# A minibinder against a Nocardiopsis DUF5753 protein

The target was a DUF5753 domain-containing protein from Nocardiopsis, possibly a single domain of it. Its site comprised the N-terminal strand and a neighbouring, largely hydrophobic surface.

Target sequence: MTTRFVTTVFDGGQAALKTEESAHATWQYAPGAMPGLLQTPDYATALADALPHLDEGREDHFRLRMERGQQMRELTHLRHCFLLSGAVHDHAPHTELMEDQRAHLADLDRLDHIEIRVRPAAPVLTDPTGFTIRGQSAWVECGDLYFAAPGDVQTWIAEWERLWSCAVPLATYQRGNR

Starting 77-residue binder: MSIKIKLGDPEFEIDVNVDEEKDQIEIDVNQKGLSENLSPKQVSEIIKKLEPPLEKVFKKLLRRKRRRKKKKKEEEE

Here is the predicted structure of the unmutated complex.
Amino acid sequence: MTTRFVTTVFDGGQAALKTEESAHATWQYAPGAMPGLLQTPDYATALADALPHLDEGREDHFRLRMERGQQMRELTHLRHCFLLSGAVHDHAPHTELMEDQRAHLADLDRLDHIEIRVRPAAPVLTDPTGFTIRGQSAWVECGDLYFAAPGDVQTWIAEWERLWSCAVPLATYQRGNR
Amino acid sequence: MSIKIKLGDPEFEIDVNVDEEKDQIEIDVNQKGLSENLSPKQVSEIIKKLEPPLEKVFKKLLRRKRRRKKKKKEEEE
Repeated sequence: MTTRFVTTVFDGGQAALKTEESAHATWQYAPGAMPGLLQTPDYATALADALPHLDEGREDHFRLRMERGQQMRELTHLRHCFLLSGAVHDHAPHTELMEDQRAHLADLDRLDHIEIRVRPAAPVLTDPTGFTIRGQSAWVECGDLYFAAPGDVQTWIAEWERLWSCAVPLATYQRGNR
Repeated sequence: MSIKIKLGDPEFEIDVNVDEEKDQIEIDVNQKGLSENLSPKQVSEIIKKLEPPLEKVFKKLLRRKRRRKKKKKEEEE
């Protein structure tokens, strides 16, 4: 039996990350990296500087992240839920860059259509890699690439619900993690 | 370009194919014996093992795309 994953490269993840108004909600599990929709401009710049293999197309990737983040904030009828690992949230805890990034998360989490939770334990081997669910579609992350997830989306929804149900609301996590 | 990887129990044979004209990477996972859909755990294991070789493939595609753009600009001038 052959299972096929296909991704389009050089589109900045457009196929996987585009906002679909008919979907009503987007759920993103991000155990290894800050989701682009949540990045401050300074975070996105620092990430690009740290990953020189992304220099080609850097300005396009930056523009897409900023545009998609603005679109998320403006389209208040589309709900976004993000599940971060503690490692992603707590990275570089005493830098101005990450203090601003974490403050930005708190600002977004105050919006009625955006919810952020943190999974405090480090991801275990049995946890899935990063994935995103929009409506009846799921996408799996591999580095900068996004593959359409094979199989029934209900399997991925069940995994999301398992991870989400045990996660800590952002405000609670930030109060406890001083 | 094609990369063959064997993974775990059950054994999977994985072919990674690149279509440079469509800017697509295609991954075929051949599952021997049982024809059940892959679980999220199995998908995650495959993706995690594929990340290093896919990063190499992506870098090669970027270099080739950069050379094509540079050559096209020179021809227009």

The binder paired its second strand with the target's Met1 to Val9 and laid its helix alongside, between the target's Trp156 and Phe10. All structures and changes in binding here were predicted, and none was measured. Each trial edited the best binder so far, the incumbent, and was compared with it.

## The helix and the preceding loop

Trial 1 changed glutamine 24 to arginine in the strand and, in the helix, phenylalanine 58 to glutamine, lysine 59 to asparagine and leucine 62 to phenylalanine. Predicted affinity held about level, so the start remained the incumbent. Position 58 gave up the target's Val9 and Phe10 but hydrogen-bonded to its Asp144, while Phe62 kept the target's Phe10 and reached His53. Gains and losses may have cancelled.

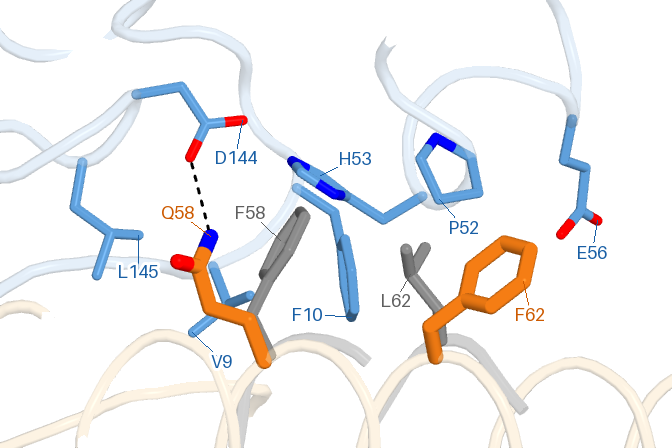
Phenylalanine 58 to glutamine and leucine 62 to phenylalanine near target Phe10, His53 and Asp144, with old side chains gray, new ones orange and target residues blue. Each close-up shows one of several predicted models, with close polar atoms joined by dashes; only those that persist from model to model count as bonds in the text.

Trial 2 changed leucine 38 to phenylalanine in the loop, with isoleucine 47 to glutamate and glutamate 51 to alanine in the helix. Predicted affinity decreased sharply, and the variant could not be placed reliably. Ile47 had rested against the target's Phe5, Val140 and Cys142. Burying a carboxylate there was probably costly, though the other edits may have contributed.

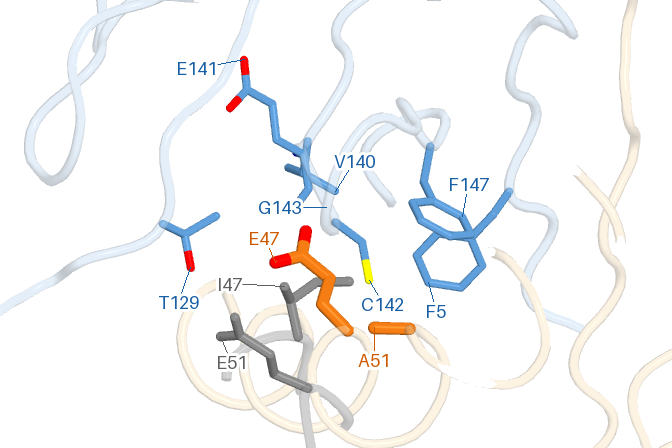
Isoleucine 47 to glutamate and glutamate 51 to alanine, with target Phe5, Val140 and Cys142.

Trial 3 combined valine 29 to lysine, glutamate 36 to serine, leucine 38 to histidine and leucine 62 to tyrosine. The variant ranked lower. Strand residue Val29 and loop residue Leu38 had both covered the target's Phe5, and their polar replacements held no lasting contact. Val29's backbone hydrogen bond to target Thr3 went too, and Tyr62 touched target His53 instead of Phe10. Lost hydrophobic cover was a plausible cause.

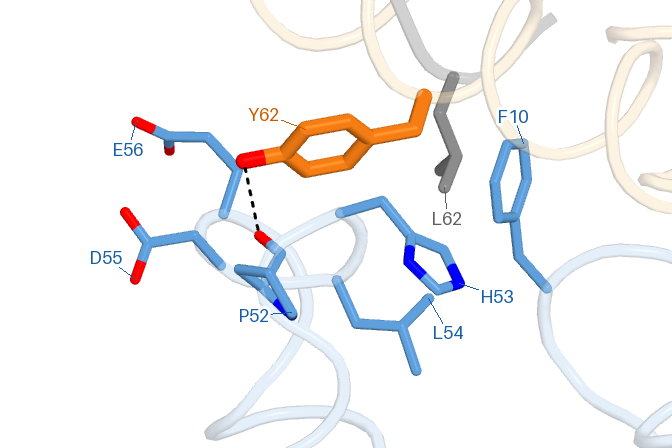
Leucine 62 to tyrosine, with target Phe10 and His53.

Trial 4 changed aspartate 28 to asparagine, glutamate 36 to leucine and valine 43 to isoleucine. Predicted affinity was lower, and the binding arrangement was uncertain. Neutral asparagine could not reproduce the strand's salt bridge from Asp28 to target Arg4. In the helix, a larger residue 43 may have crowded the target's Phe5, Val140 and Trp156.

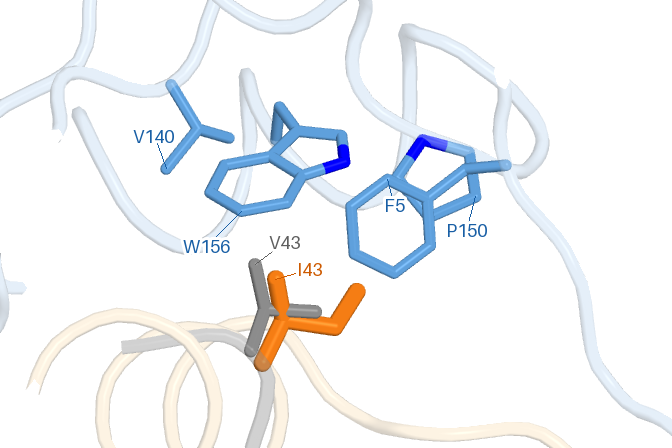
Valine 43 to isoleucine, with target Phe5, Val140, Pro150 and Trp156.

## The paired strand and the target's Phe10

Trial 5 changed aspartate 23 to glutamate and glutamine 31 to asparagine at the strand's ends, plus leucine 61 to phenylalanine and lysine 65 to arginine in the helix. It scored about even with the incumbent and was not kept. Both strand positions retained their backbone hydrogen bonds. Phe61 reached target Val9 and Arg65 formed a salt bridge with target Glu56, while residue 23 lost target Phe10.

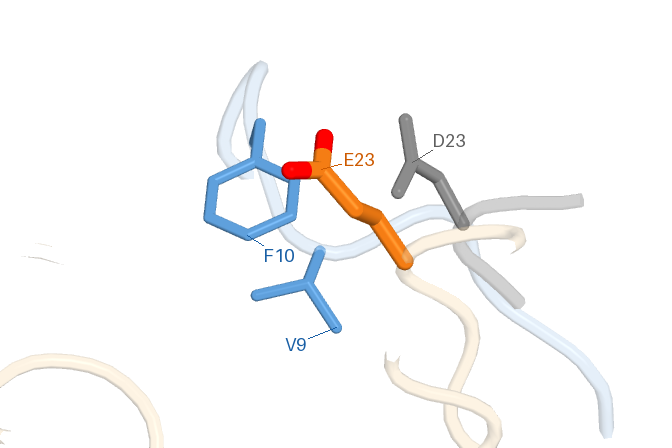
Aspartate 23 to glutamate, with target Val9 and Phe10.

Trial 6 combined glutamate 26 to glutamine, isoleucine 27 to valine, valine 29 to aspartate and leucine 54 to glutamine. The set was predicted to diminish binding greatly, and no trustworthy complex emerged. Val29 and the helix's Leu54 had lain against the target's Phe5 and Phe147, respectively, and aromatic rings likely made poor partners for their polar replacements. Glu26's salt bridge to target Arg4 was also forfeited.

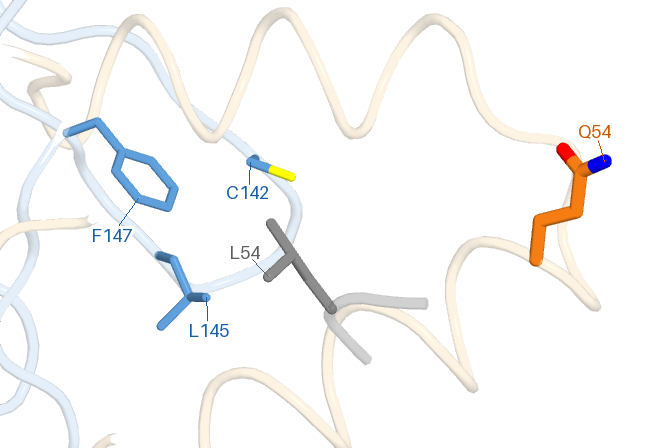
Leucine 54 to glutamine, overlaid on the earlier design's pose, with target Cys142, Leu145 and Phe147.

Trial 7 changed aspartate 23 to glutamate alone. Predicted affinity was essentially unchanged, and the edit was dropped. Both residues touched target Phe10 and hydrogen-bonded to target Val9 through the backbone, which did not need a particular side-chain length.

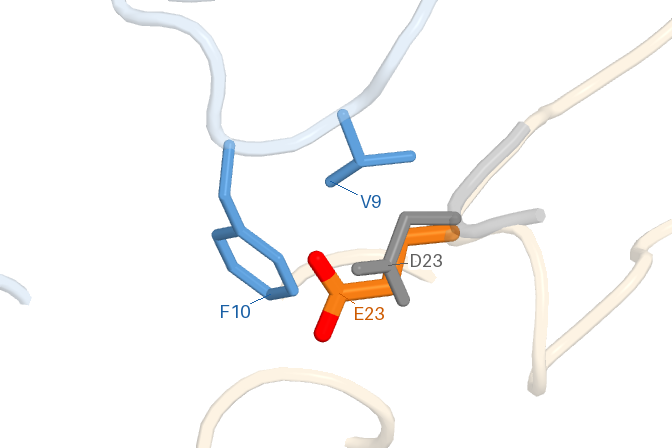
Aspartate 23 to glutamate as a single edit, with target Val9 and Phe10.

Trial 8 changed leucine 61 to methionine. It ranked alongside the incumbent, which stayed. The flexible side chain added target Val9 to its contact with Phe10, without evident benefit.

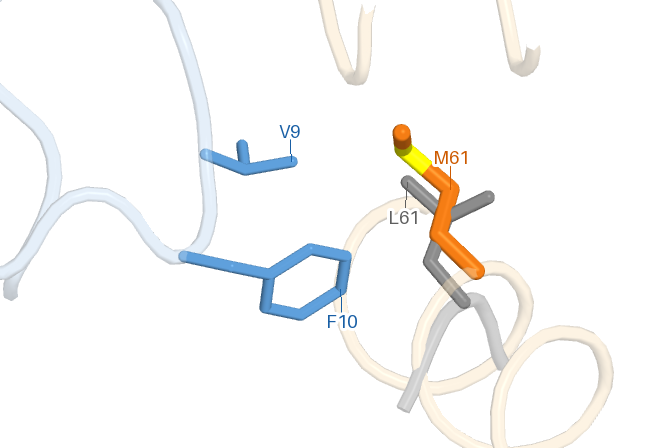
Leucine 61 to methionine, with target Val9 and Phe10.

## The central hydrophobic surface

Trial 9 made three helix edits: valine 43 to threonine, isoleucine 47 to phenylalanine and phenylalanine 58 to tyrosine. Predicted affinity increased greatly, and this became the incumbent. Phe47 kept the target's Phe5, Val140 and Cys142 and traded Thr129 for Phe147. Thr43, close to valine in size, lost only target Pro150, and Tyr58 kept its predecessor's partners. The ring at 47 may have filled the hydrophobic surface better, but no variant isolated it.

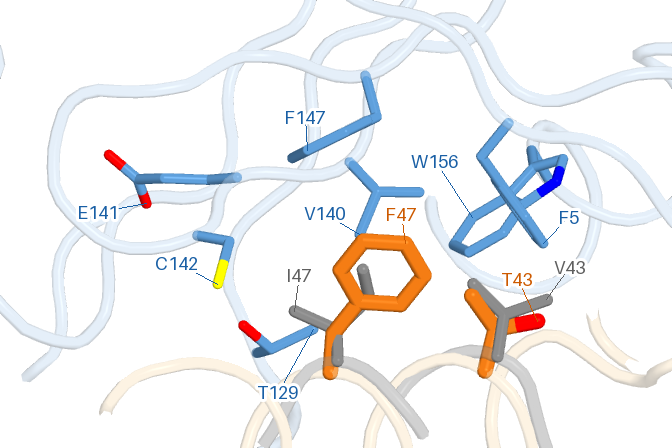
Isoleucine 47 to phenylalanine and valine 43 to threonine, with target Phe5, Val140, Phe147 and Trp156.

Trial 10 changed isoleucine 25 to tyrosine, aspartate 28 to histidine, leucine 54 to tryptophan and leucine 62 to asparagine. The variant scored far below the incumbent, with no dependable placement. Ile25 in the strand and Leu54 in the helix had both contacted target Phe147, where bulky rings may not have fitted. The acidic partner for target Arg4 at position 28 was also removed.

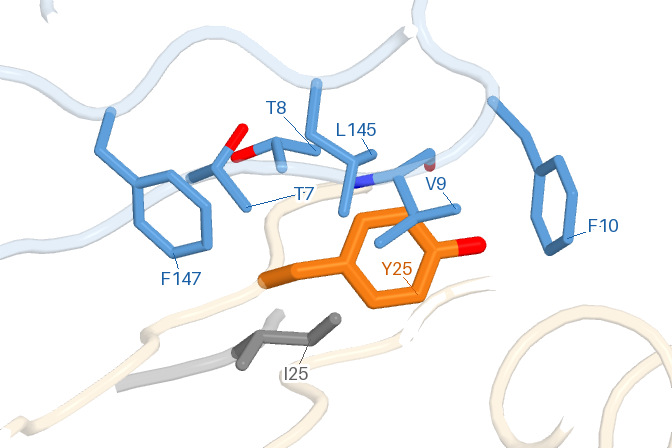
Isoleucine 25 to tyrosine, overlaid on the earlier design's pose, with target Thr7, Val9 and Phe147.

Trial 11 changed isoleucine 27 to valine. This was predicted to boost binding and was carried forward. Valine kept the backbone hydrogen bond to target Phe5 and the contact with target Phe147, so its own contacts did not explain the gain. Perhaps the shorter side chain left room for the binder's Phe47. The same edit had appeared in trial 6, with different companions and before Phe47 was present.

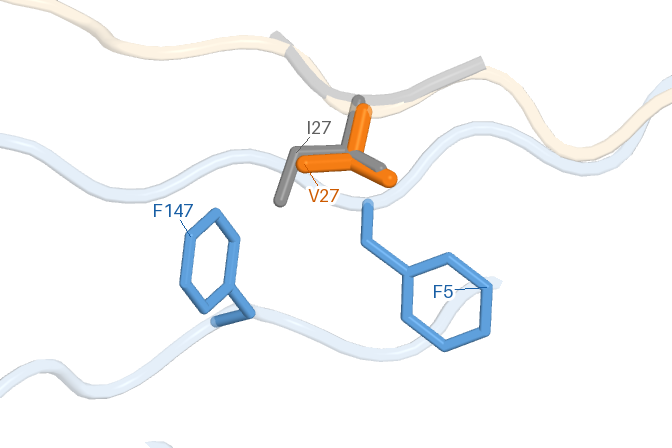
Isoleucine 27 to valine, with target Phe5 and Phe147.

Trial 12 combined glutamine 24 to asparagine in the strand with leucine 50 to lysine and leucine 62 to glutamate in the helix. Predicted affinity was much lower, and the complex was not modelled with confidence. Leu62 had touched the target's Phe10 and Glu56, so glutamate may have lost packing and met a like charge. Leu50 had only grazed target Cys142, but lysine there could have disturbed the binder's own fold.

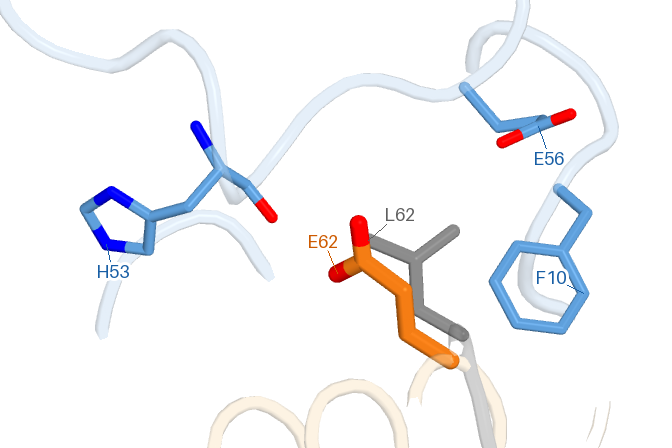
Leucine 62 to glutamate, overlaid on the earlier design's pose, with target Phe10, His53 and Glu56.

## The rim of the interface

Trial 13 changed aspartate 23 to glutamate, glutamate 26 to isoleucine, leucine 34 to glutamine and leucine 61 to methionine. The variant ranked higher, and all four edits were kept. Ile26 exchanged a salt bridge with target Arg4 for nonpolar contact with it and stayed against target Val6. Isoleucine also generally favors strands. Gln34, in the loop, only brushed target Met1. The edits at 23 and 61 had been neutral singly in the starting design, which hinted at 26 or 34 without settling the credit.

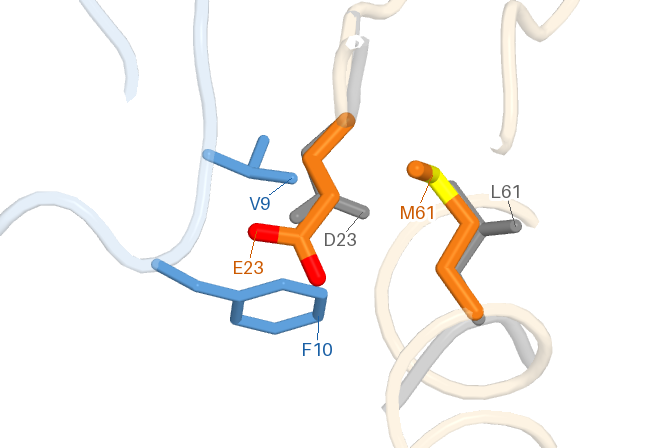
Aspartate 23 to glutamate and leucine 61 to methionine, with target Val9 and Phe10.

Trial 14 changed serine 35 to threonine in the loop. Predicted affinity stayed about the same, and the incumbent stood. Either residue made only glancing contact with target Met1, leaving the added methyl group little to do.

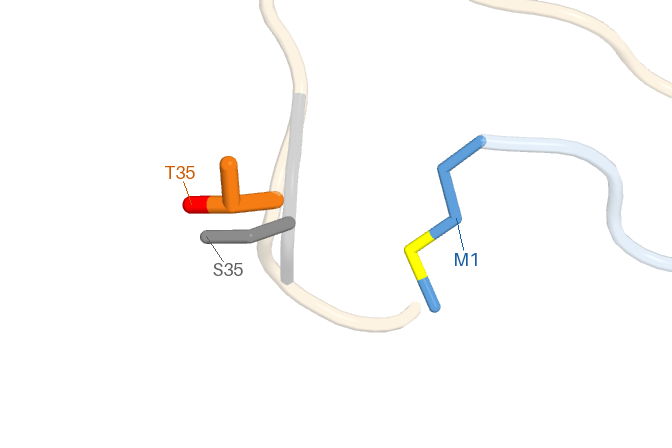
Serine 35 to threonine, with target Met1.

Trial 15 changed asparagine 30 to threonine, glutamate 51 to glutamine and lysine 65 to arginine. It scored level with the incumbent and was not adopted. The strand's Thr30 still hydrogen-bonded to target Thr2, and in the helix Gln51 and Arg65 still met the target's Cys142 and Phe10, respectively. These conservative swaps largely preserved the interface.

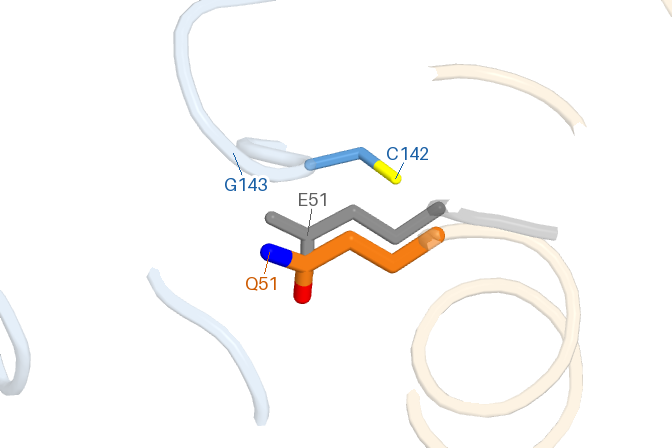
Glutamate 51 to glutamine, with target Cys142 and Gly143.

## What the predictions favored

The best design came from trial 13 and carried the edits of trials 9, 11 and 13. Its predicted affinity was far higher than the start's, and its interface was modelled with confidence.

Final binder: MSIKIKLGDPEFEIDVNVDEEKEQIIVDVNQKGQSENLSPKQTSEIFKKLEPPLEKVYKKMLRRKRRRKKKKKEEEE

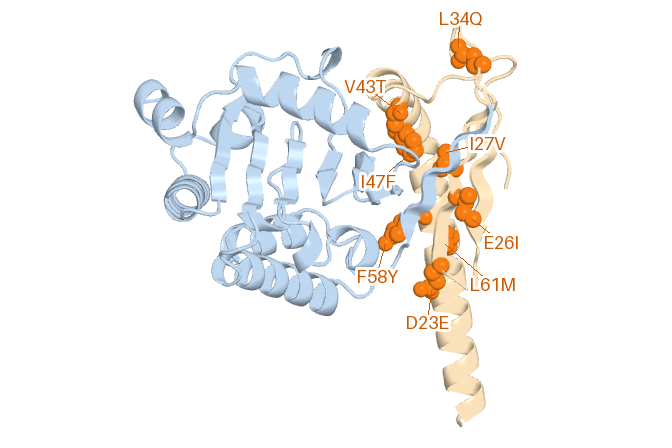
The final complex, with the target pale blue, the binder pale orange and side chains that differ from the start as orange spheres.

The predictions favored a strand paired through its backbone at binder positions 23, 25, 27, 29 and 31. Compact hydrophobic side chains suited 25, 27 and 29, facing the target's Phe5 and Phe147. On the strand's other face, isoleucine at 26 and aspartate at 28 accompanied target Arg4. The favored loop and helix offered leucine at 38 and 54, a small residue at 43 and phenylalanine at 47. Tyr58, Met61 and Leu62 surrounded target Phe10, where several substitutions were tolerated.

Variants ranked lower when they put charge at 29, 47, 50 or 62, put large rings at 25 and 54, or replaced Asp28. Those edits always came in groups, so the patterns to avoid remained inferences.